# A nanobody against an NADPH-dependent FMN reductase

The target is an NADPH-dependent FMN reductase from Peptoniphilaceae: MTKKIGIIQGSLRKNSFNKKIAETIAELLPEGYEAKFIEIGDLPLYNEEYDDGTLETPASYTRFRNDLEESDAFIFVTPEYNRAMPATIKNAIDVGSRPYTDVKWTGKKVAVASSSLAMTAGLRANYEVKTSLSFLGANVLAQPEVILSVIHDSFDENVQMVDETKAFLKDFVEKFVGFVE

The starting nanobody, numbered sequentially along its chain: QVQLVESGGGSVQAGGSLRLSCAASGSISSISVVGWFRQAPGKEREGVAALYSGAGSTFYANSVKGRFTVSLDNAKNTVYLQMNSLKPEDTALYYCAAATGLVLIRRGGELYNYWGQGTQVTVSA

Predicted starting complex, target first:
């Protein structure tokens, strides 16, 4: 039976390193696991009036919540903006946490990867995402910490990921799969 | 500050084995990776192996894959490089190095923050 892994990556740039990391993670999933990239860029900022009958629920909220329900587990792949998670990631967490009678994160196994051009590797964004998901009752993979420093060094002149980074991500994926099972 | 001290170098015949040790001290809780590097006479320093913190993920250069193994003794704060099936081409000054971020051994370890003094390994034909 195939497990569905929701990939939630936080950069909206077409050619971001963050997106390339997420794509590599998806490609490294073994037989029996299927990645789905879950769109988060079309989610209006969370407003409780979308869920209490005051305003029409956006079609994107309905699509997103269905994508979450269909997923067996999640991998978040996030850059760090202004020493925090991107607004897109925070908003996605918020939308999936409502209505509060149907929190899509509760009981789900999740992992978080971060990267940046700096040595700190998006560590703050990484921990913020883990903190929010833990509060919402997700089961968060503790190790390895996937905090990819100086991320441009992980790519060659042709913008292909170097073998060392692929090997690290493969090991991460194997541990994540073991955690999901 | 982090201090690294290598030991275990020496001379062996081709086909032999050695185990190098890298004892770490100081502010080591911030270390995300320990790498082994080597530099032969007249050549540029090259990455040999990496041990990433936490779950112990590892990486090996193609020239040593299958022959060298890196491991950690947490109780002693010591990283080991077990070198088996040694070849004359493995003759070099071996360094351990550490970094506070998850950085790569490529480019001779240019992103590594802390370095030991090195230990010599000599493999005779």
């Amino acid at each position: 039976m195939t497990k569905k892994i929701g990939i939630i990556q936080g950069s909206l740039r077409k050619n971001s390193f963050n997106k390339k990391i997420a794509e590599t993670i998806a490609e490294l999933l073994p037989e029996g696991y299927e990645a789905k990239f879950i769109e988060i860029g079309d989610l209006p900022l969370y407003n409780e009036e979308y869920d209490d009958g005051t305003l029409e629920t956006p079609a994107s909220y309905t699509r997103f919540r269905n994508d979450l329900e269909e997923s067996d587990a999640f991998i978040f792949v996030t850059p760090e903006y202004n020493r925090a998670m991107p607004a897109t990631i925070k908003n996605a967490i918020d939308v999936g946490s409502r209505p509060y009678t149907d929190v899509k994160w509760t009981g789900k196994k999740v992992a978080v990867a971060s990267s940046s051009l700096a040595m700190t590797a998006g560590l703050r964004a990484n921990y913020e995402v883990k903190t929010s998901l833990s509060f919402l009752g997700a089961n968060v993979l503790a190790q390895p910490e996937v905090i990819l420093s100086v991320i441009h060094d992980s790519f060659d002149e042709n913008v292909q990921m170097v073998d060392e980074t692929k090997a690290f991500l493969k090991d991460f994926v194997e541990k994540f799969v073991g955690f999901v099972e | 500050q982090v201090q690294l001290v290598e030991s275990g170098g020496g001379s062996v015949q081709a086909g032999g084995s050695l185990r190098l040790s890298c004892a770490a001290s100081g502010s080591i809780s911030s270390i995300s990776v320990v790498g082994w590097f080597r530099q032969a006479p007249g050549k540029e320093r090259e990455g040999v192996a990496a041990l990433y913190s936490g779950a112990g993920s590892t990486f090996y250069a193609n020239s040593v894959k299958g022959r060298f193994t890196v491991s950690l003794d947490n109780a002693k704060n010591t990283v080991y490089l077990q070198m088996n099936s040694l070849k004359p081409e493995d003759t070099a000054l071996y360094y351990c190095a550490a970094a506070t971020g998850l950085v790569l051994i490529r480019r001779g370890g240019e992103l590594y923050n802390y370095w030991g003094q090195g230990t010599q390994v000599t493999v005779s034909a």

All structures and effects on binding here are computed rather than measured, and rest on how a predicted interface is judged.

## The CDR2 and CDR3 contacts

The first variant combines A55Y and R106G. Binder A55, in CDR2, rests against target P144 and K175, while R106, in CDR3, touches target V162 and forms a salt bridge with D153. The complex is predicted to form far less readily. No reliable pose emerges, possibly because tyrosine crowds the interface or glycine sacrifices a charge pair. The starting design remains the baseline.

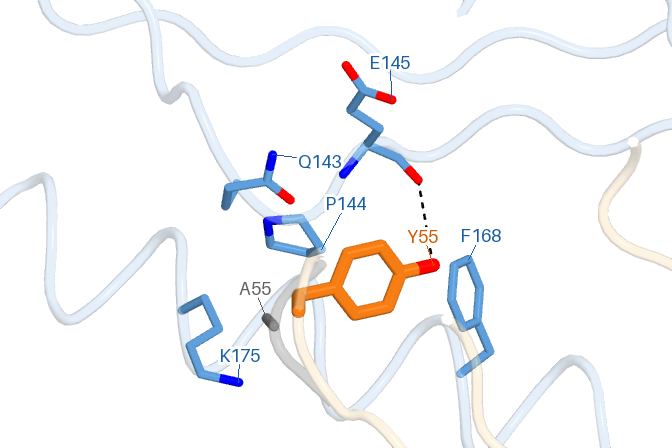
A55Y near target P144 and K175, with the old side chain gray, the new one orange and target residues blue. These views use one predicted model apiece and draw its polar contacts as dashes; a bond that most other predictions lack is treated as absent in the text.

G101R, R106H and R107I alter a glycine that grazes target M119 and S149 and the arginines paired with target D153. Predicted association is strongly disfavored relative to the baseline. The pose is uncertain, but removing positive charge beside that aspartate is a plausible cost.

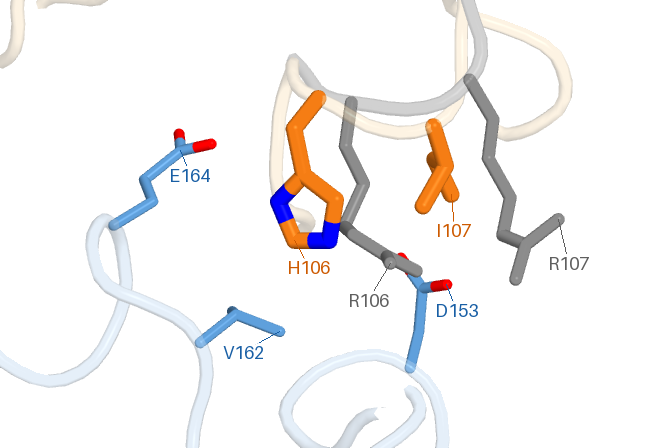
R106H and R107I, overlaid on the earlier pose, near target D153, V162 and E164.

Next come V103P and L104V, where valine contacts target M119 and leucine contacts target E164. The prediction is much reduced binding, with no dependable pose. Proline and a β-branched neighbor may restrict the shape of CDR3.

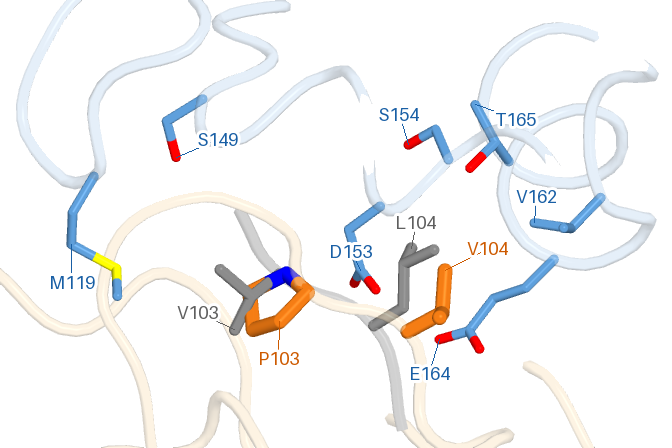
V103P and L104V near target M119, D153 and E164.

L102K, V103A and N113Q also lie in CDR3. Binder L102 packs against target I147 and F168 and hydrogen-bonds through its backbone to S149; V103 and, faintly, N113 touch target M119. These substitutions enhance predicted affinity, and all enter the baseline.

In a shifted pose, K102 pairs backbones with target I147, lies against L148 and F168, and hydrogen-bonds to S154 and the S149 backbone. Binder A103 and Q113 make little or no contact. In CDR2, Y52 loses its hydrogen bond to target E164 and A55 leaves target P144 and K175, while Y52 and the G54 backbone engage target D171. Lysine may suit its site by combining a hydrocarbon stem with a polar tip, although its contribution is not isolated.

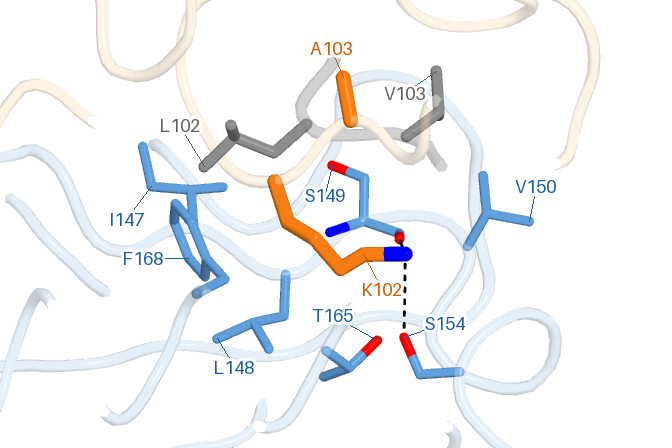
L102K and V103A near target I147, L148, S149, S154 and F168.

## Around target E164 and D171

G56S, K102N and L104Y change that lysine, a glycine whose backbone bonds to target D171, and the leucine against target E164. The modelled complex is much weaker and has no settled geometry. Asparagine is probably too short to reproduce the lysine's contacts.

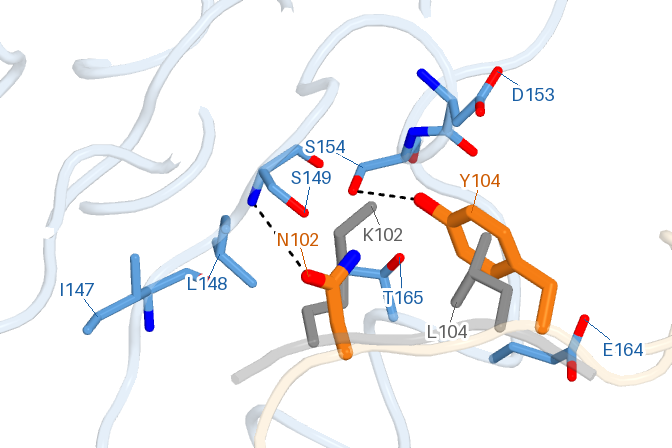
K102N and L104Y near target I147, S154 and E164.

G56N and L104K replace the same glycine and leucine while retaining K102. The complex is expected to form far less readily. With no trustworthy pose, either a disturbed CDR2 turn or lost leucine packing could be responsible; a positive charge near target E164 is no guarantee of improvement.

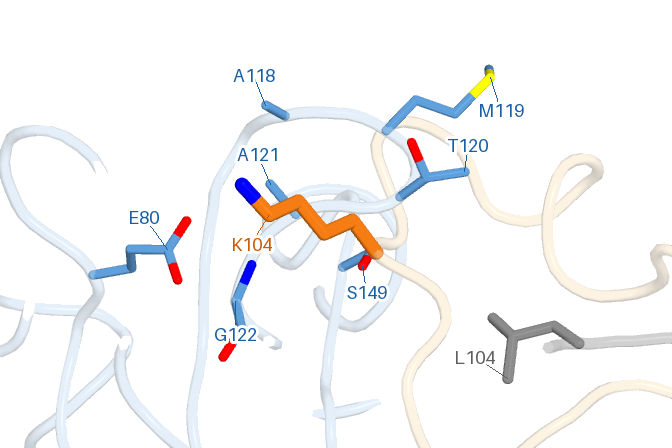
L104K, overlaid on the earlier pose, with target E80, M119 and S149.

G54F, S57A and L104H affect the glycine bonded to target D171, the serine bonded to target D171 and E174, and again the leucine on target E164. Association is strongly disfavored in the prediction, and placement is unresolved. Alanine lacks serine's hydroxyl, and phenylalanine may strain the turn.

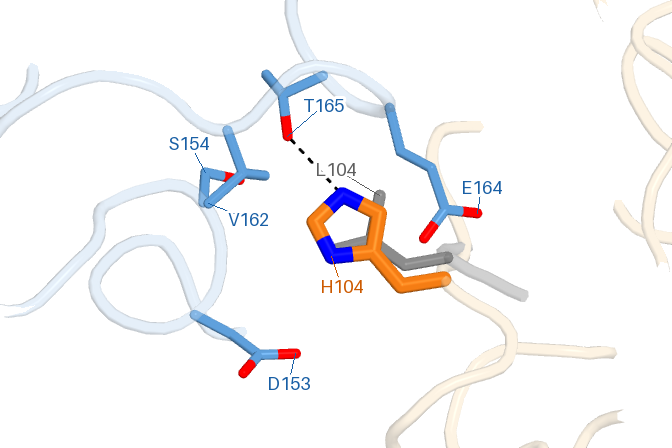
L104H near target D153, E164 and T165.

## Target P144 to S149 and the neighboring helix

A55S, G101S and K102L come together. Binder A55 contacts target D171 and E174, G101 skims target E145, I147 and F168, and K102 reaches target S154. The computed result is sharply reduced binding.

The pose moves: L102 sits among target P144, F168, D171 and F172 and pairs backbones with E145. Binder S55 adds a hydrogen bond to target D171, but the G56 and S57 backbones lose theirs. The new packing apparently fails to compensate for the lost polar contacts.

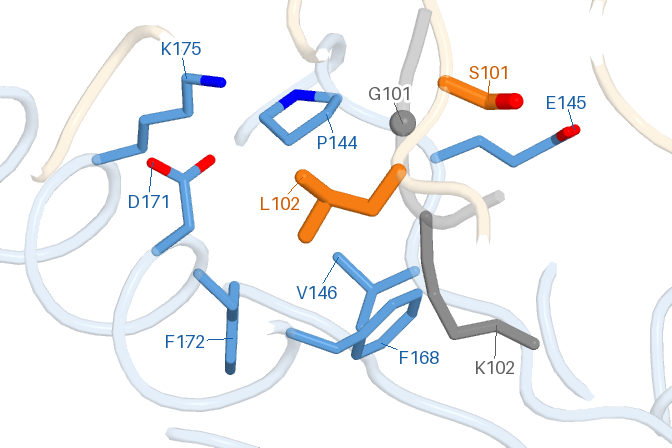
K102L and G101S near target P144, E145 and F168, with the old binder overlaid on the new pose.

K102L returns with L104G, changing the residues that meet target S154 and E164, respectively. The substitutions greatly reduce predicted affinity. L102 keeps the packing against target L148 and F168 but none of lysine's hydrogen bonds, and G104 scarcely reaches target E164. Binder R106 also loses its backbone bond to target E164, and L111 leaves target V150. Hydrophobic contact at 102 seems insufficient, though glycine may share the blame.

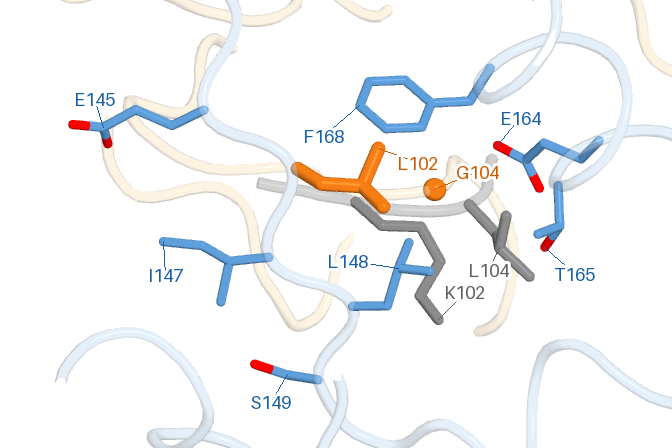
K102L and L104G near target L148, E164 and F168.

Y52F, G54S and L104I modify the tyrosine lying on target A167, F168 and D171, the glycine bonded to that aspartate, and the leucine beside target E164. The predicted complex is far weaker. No credible pose is available to explain why such modest changes cost so much.

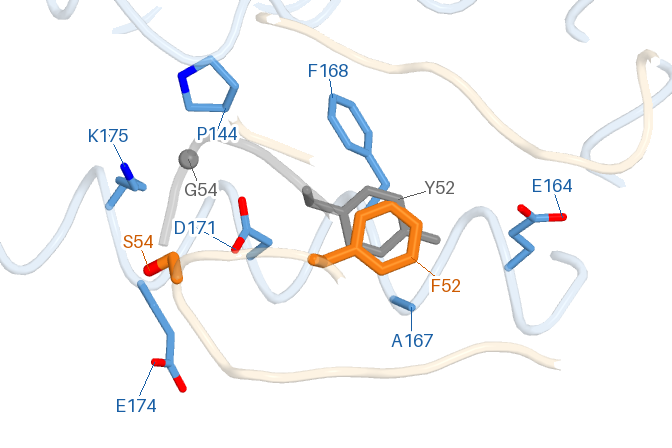
Y52F and G54S near target A167, F168 and D171.

S32N joins A55S and K102L. Binder S32, in CDR1, bonds to the target E145 backbone, A55 meets target D171 and E174, and K102 spans target I147 to S154. The complex is predicted to form much less readily.

N32 now meets target P144 and K175, and L102 again moves toward target P144 and F172. Although S55 gains a bond to target D171, binder G56 and S57 lose theirs. This recurring shift suggests that the shared substitutions unsettle the CDR2 turn, despite added CDR3 contacts.

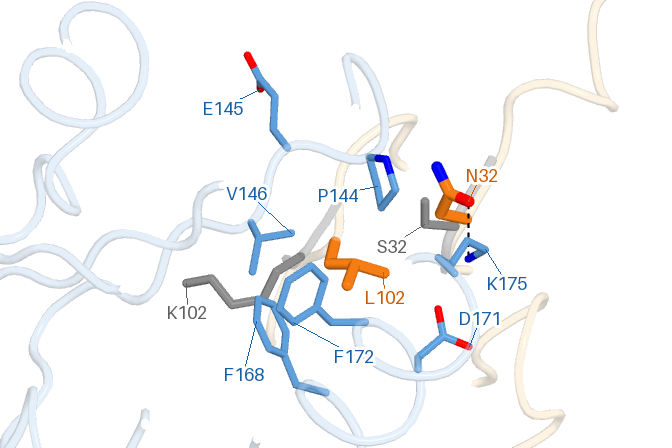
K102L and S32N near target P144, E145 and K175, with the old binder overlaid on the new pose.

S53Y, S57R and K102T replace a serine grazing target P144 and D171, the serine bonded to target D171 and E174, and the lysine reaching target S154. Modelled association is heavily disfavored, leaving no clear pose. Bulk in the turn and shorter reach at 102 are both possible causes.

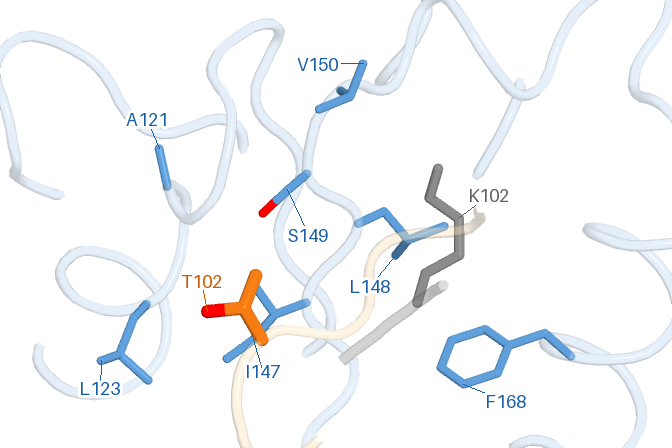
K102T, overlaid on the earlier pose, near target I147, L148 and S149.

## The target D163 to K175 helix and its surroundings

Y52F now accompanies I105R. The tyrosine covers target A167, F168 and D171, and the isoleucine backbone bonds to target E164. The prediction is a large loss of binding. Without a reliable pose, the missing hydroxyl cannot be weighed against the added charge.

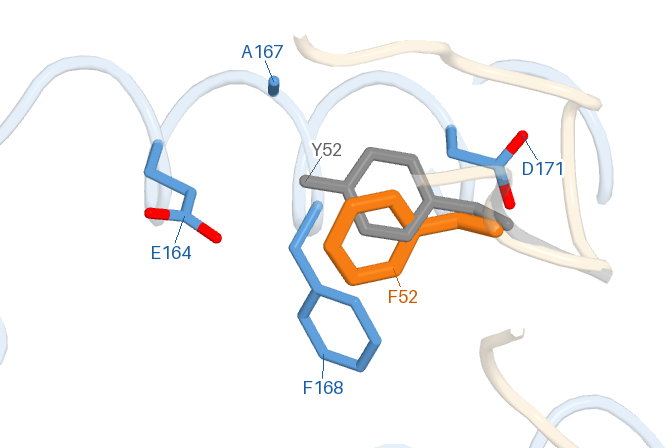
Y52F, overlaid on the earlier pose, near target A167, F168 and D171.

G54A, A55S and F59Y each add a small group to CDR2. The G54 and A55 backbones bond to target D171, while F59 rests on target D163, E164 and A167. These substitutions markedly reduce expected affinity, and the pose is undetermined. Position 54 may need a backbone conformation that favors glycine.

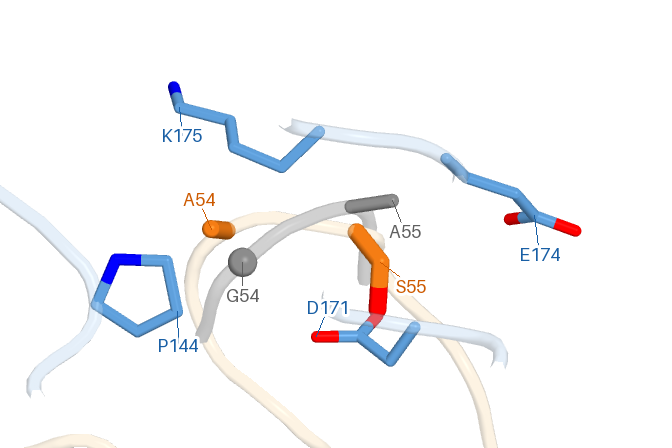
G54A and A55S, overlaid on the earlier pose, near target D171, E174 and K175.

A55V and L111F enlarge the alanine beside target D171 and E174 and the leucine against target M119 and V150. The modelled complex is tighter, and this variant becomes the baseline.

V55 retains its backbone bond and packs against target D171, E174 and K175, while F111 keeps the leucine's partners. Binder K102 gains a bond to the target V150 backbone, and R106 trades its backbone bond to target E164 for a salt bridge with D153. That aspartate loses packing from binder R107 but is also relieved of the nearby negative charge of binder E110. Fuller packing and better charge pairing probably help, though neither substitution can be credited alone.

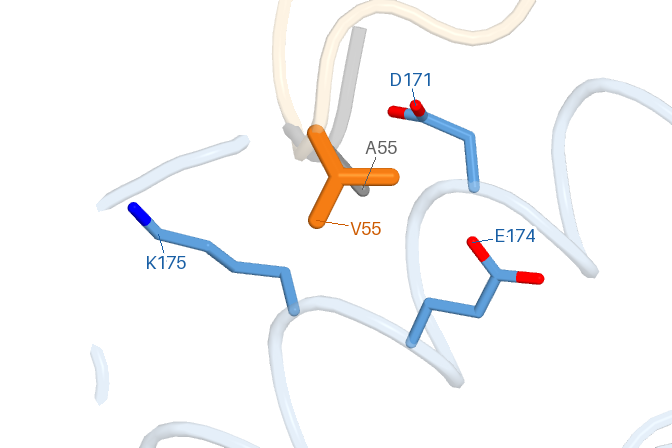
A55V near target D171, E174 and K175.

S32M and K102S change a serine that now only brushes target E145 and F168, and the lysine bonded to target I147, S149, V150 and S154. The complex is expected to form far less readily. M32 finds no lasting contact, S102 bonds only to the target I147 backbone, and binder G56 releases target D171. Serine's short reach is a likely contributor.

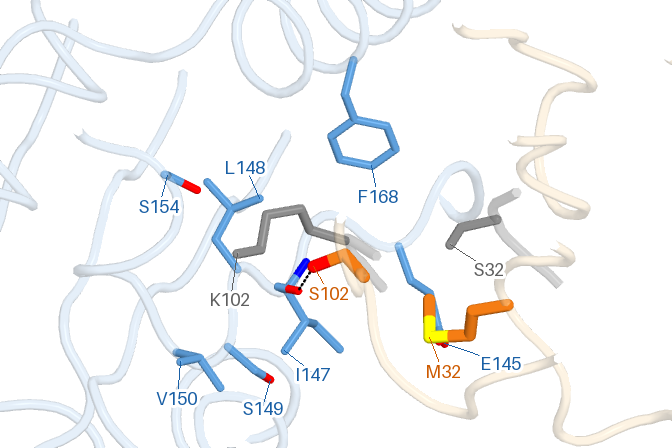
K102S and S32M near target E145, I147, S154 and F168.

S53I, V55A and S57W alter the serine grazing target P144, the valine against target E174 and K175, and the serine bonded to target D171. Predicted association is strongly disfavored relative to the baseline, with no convincing pose. Tryptophan may crowd the aspartate, while alanine presumably gives up valine's packing.

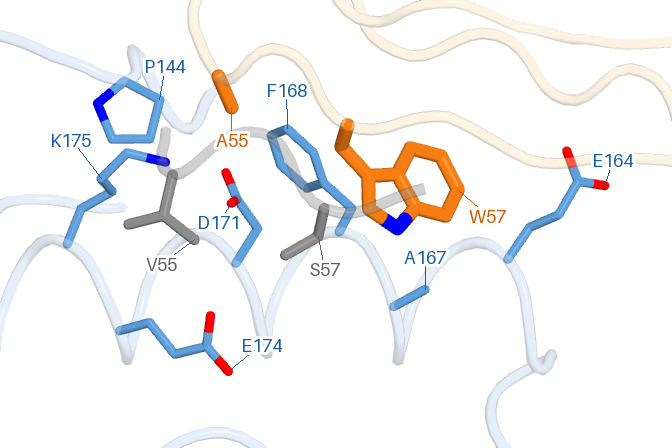
S57W and V55A near target D171, E174 and K175.

## The interface as a whole

The best design, predicted to bind far better than the start, carries A55V, L102K, V103A, L111F and N113Q: QVQLVESGGGSVQAGGSLRLSCAASGSISSISVVGWFRQAPGKEREGVAALYSGVGSTFYANSVKGRFTVSLDNAKNTVYLQMNSLKPEDTALYYCAAATGKALIRRGGEFYQYWGQGTQVTVSA

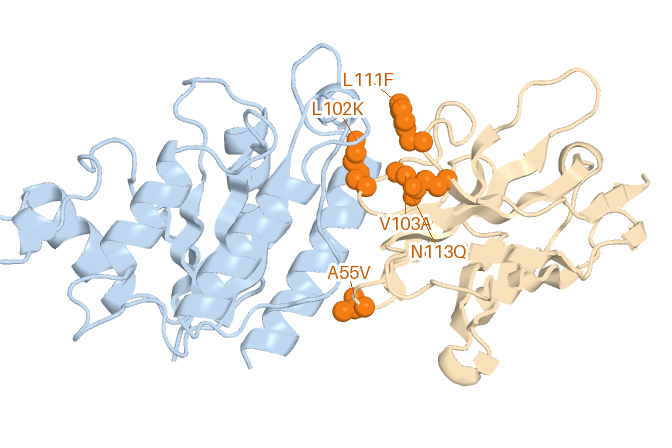
The final complex, with the target pale blue, the binder pale orange and side chains that differ from the start as orange spheres.

The predictions favor a compact CDR2 turn whose backbone, from G54 to S57, hydrogen-bonds to target D171, helped by the S57 hydroxyl. A modest hydrophobic side chain at binder position 55 and the aromatic Y52 and F59 cover the same helix.

In CDR3, they favor lysine at 102, long enough to lie against target L148 and F168 while reaching polar partners beyond. Binder L104 and I105 meet target E164, the positive R106 and R107 pair with target D153, and the hydrophobic F111 covers target M119 and V150.

The predictions disfavor variants that replace the turn's glycines, add bulk at 53 or 57, remove the Y52 hydroxyl, shorten K102, exchange L104 or strip away the arginines. Because every variant combines substitutions, these preferences are inferences about individual positions.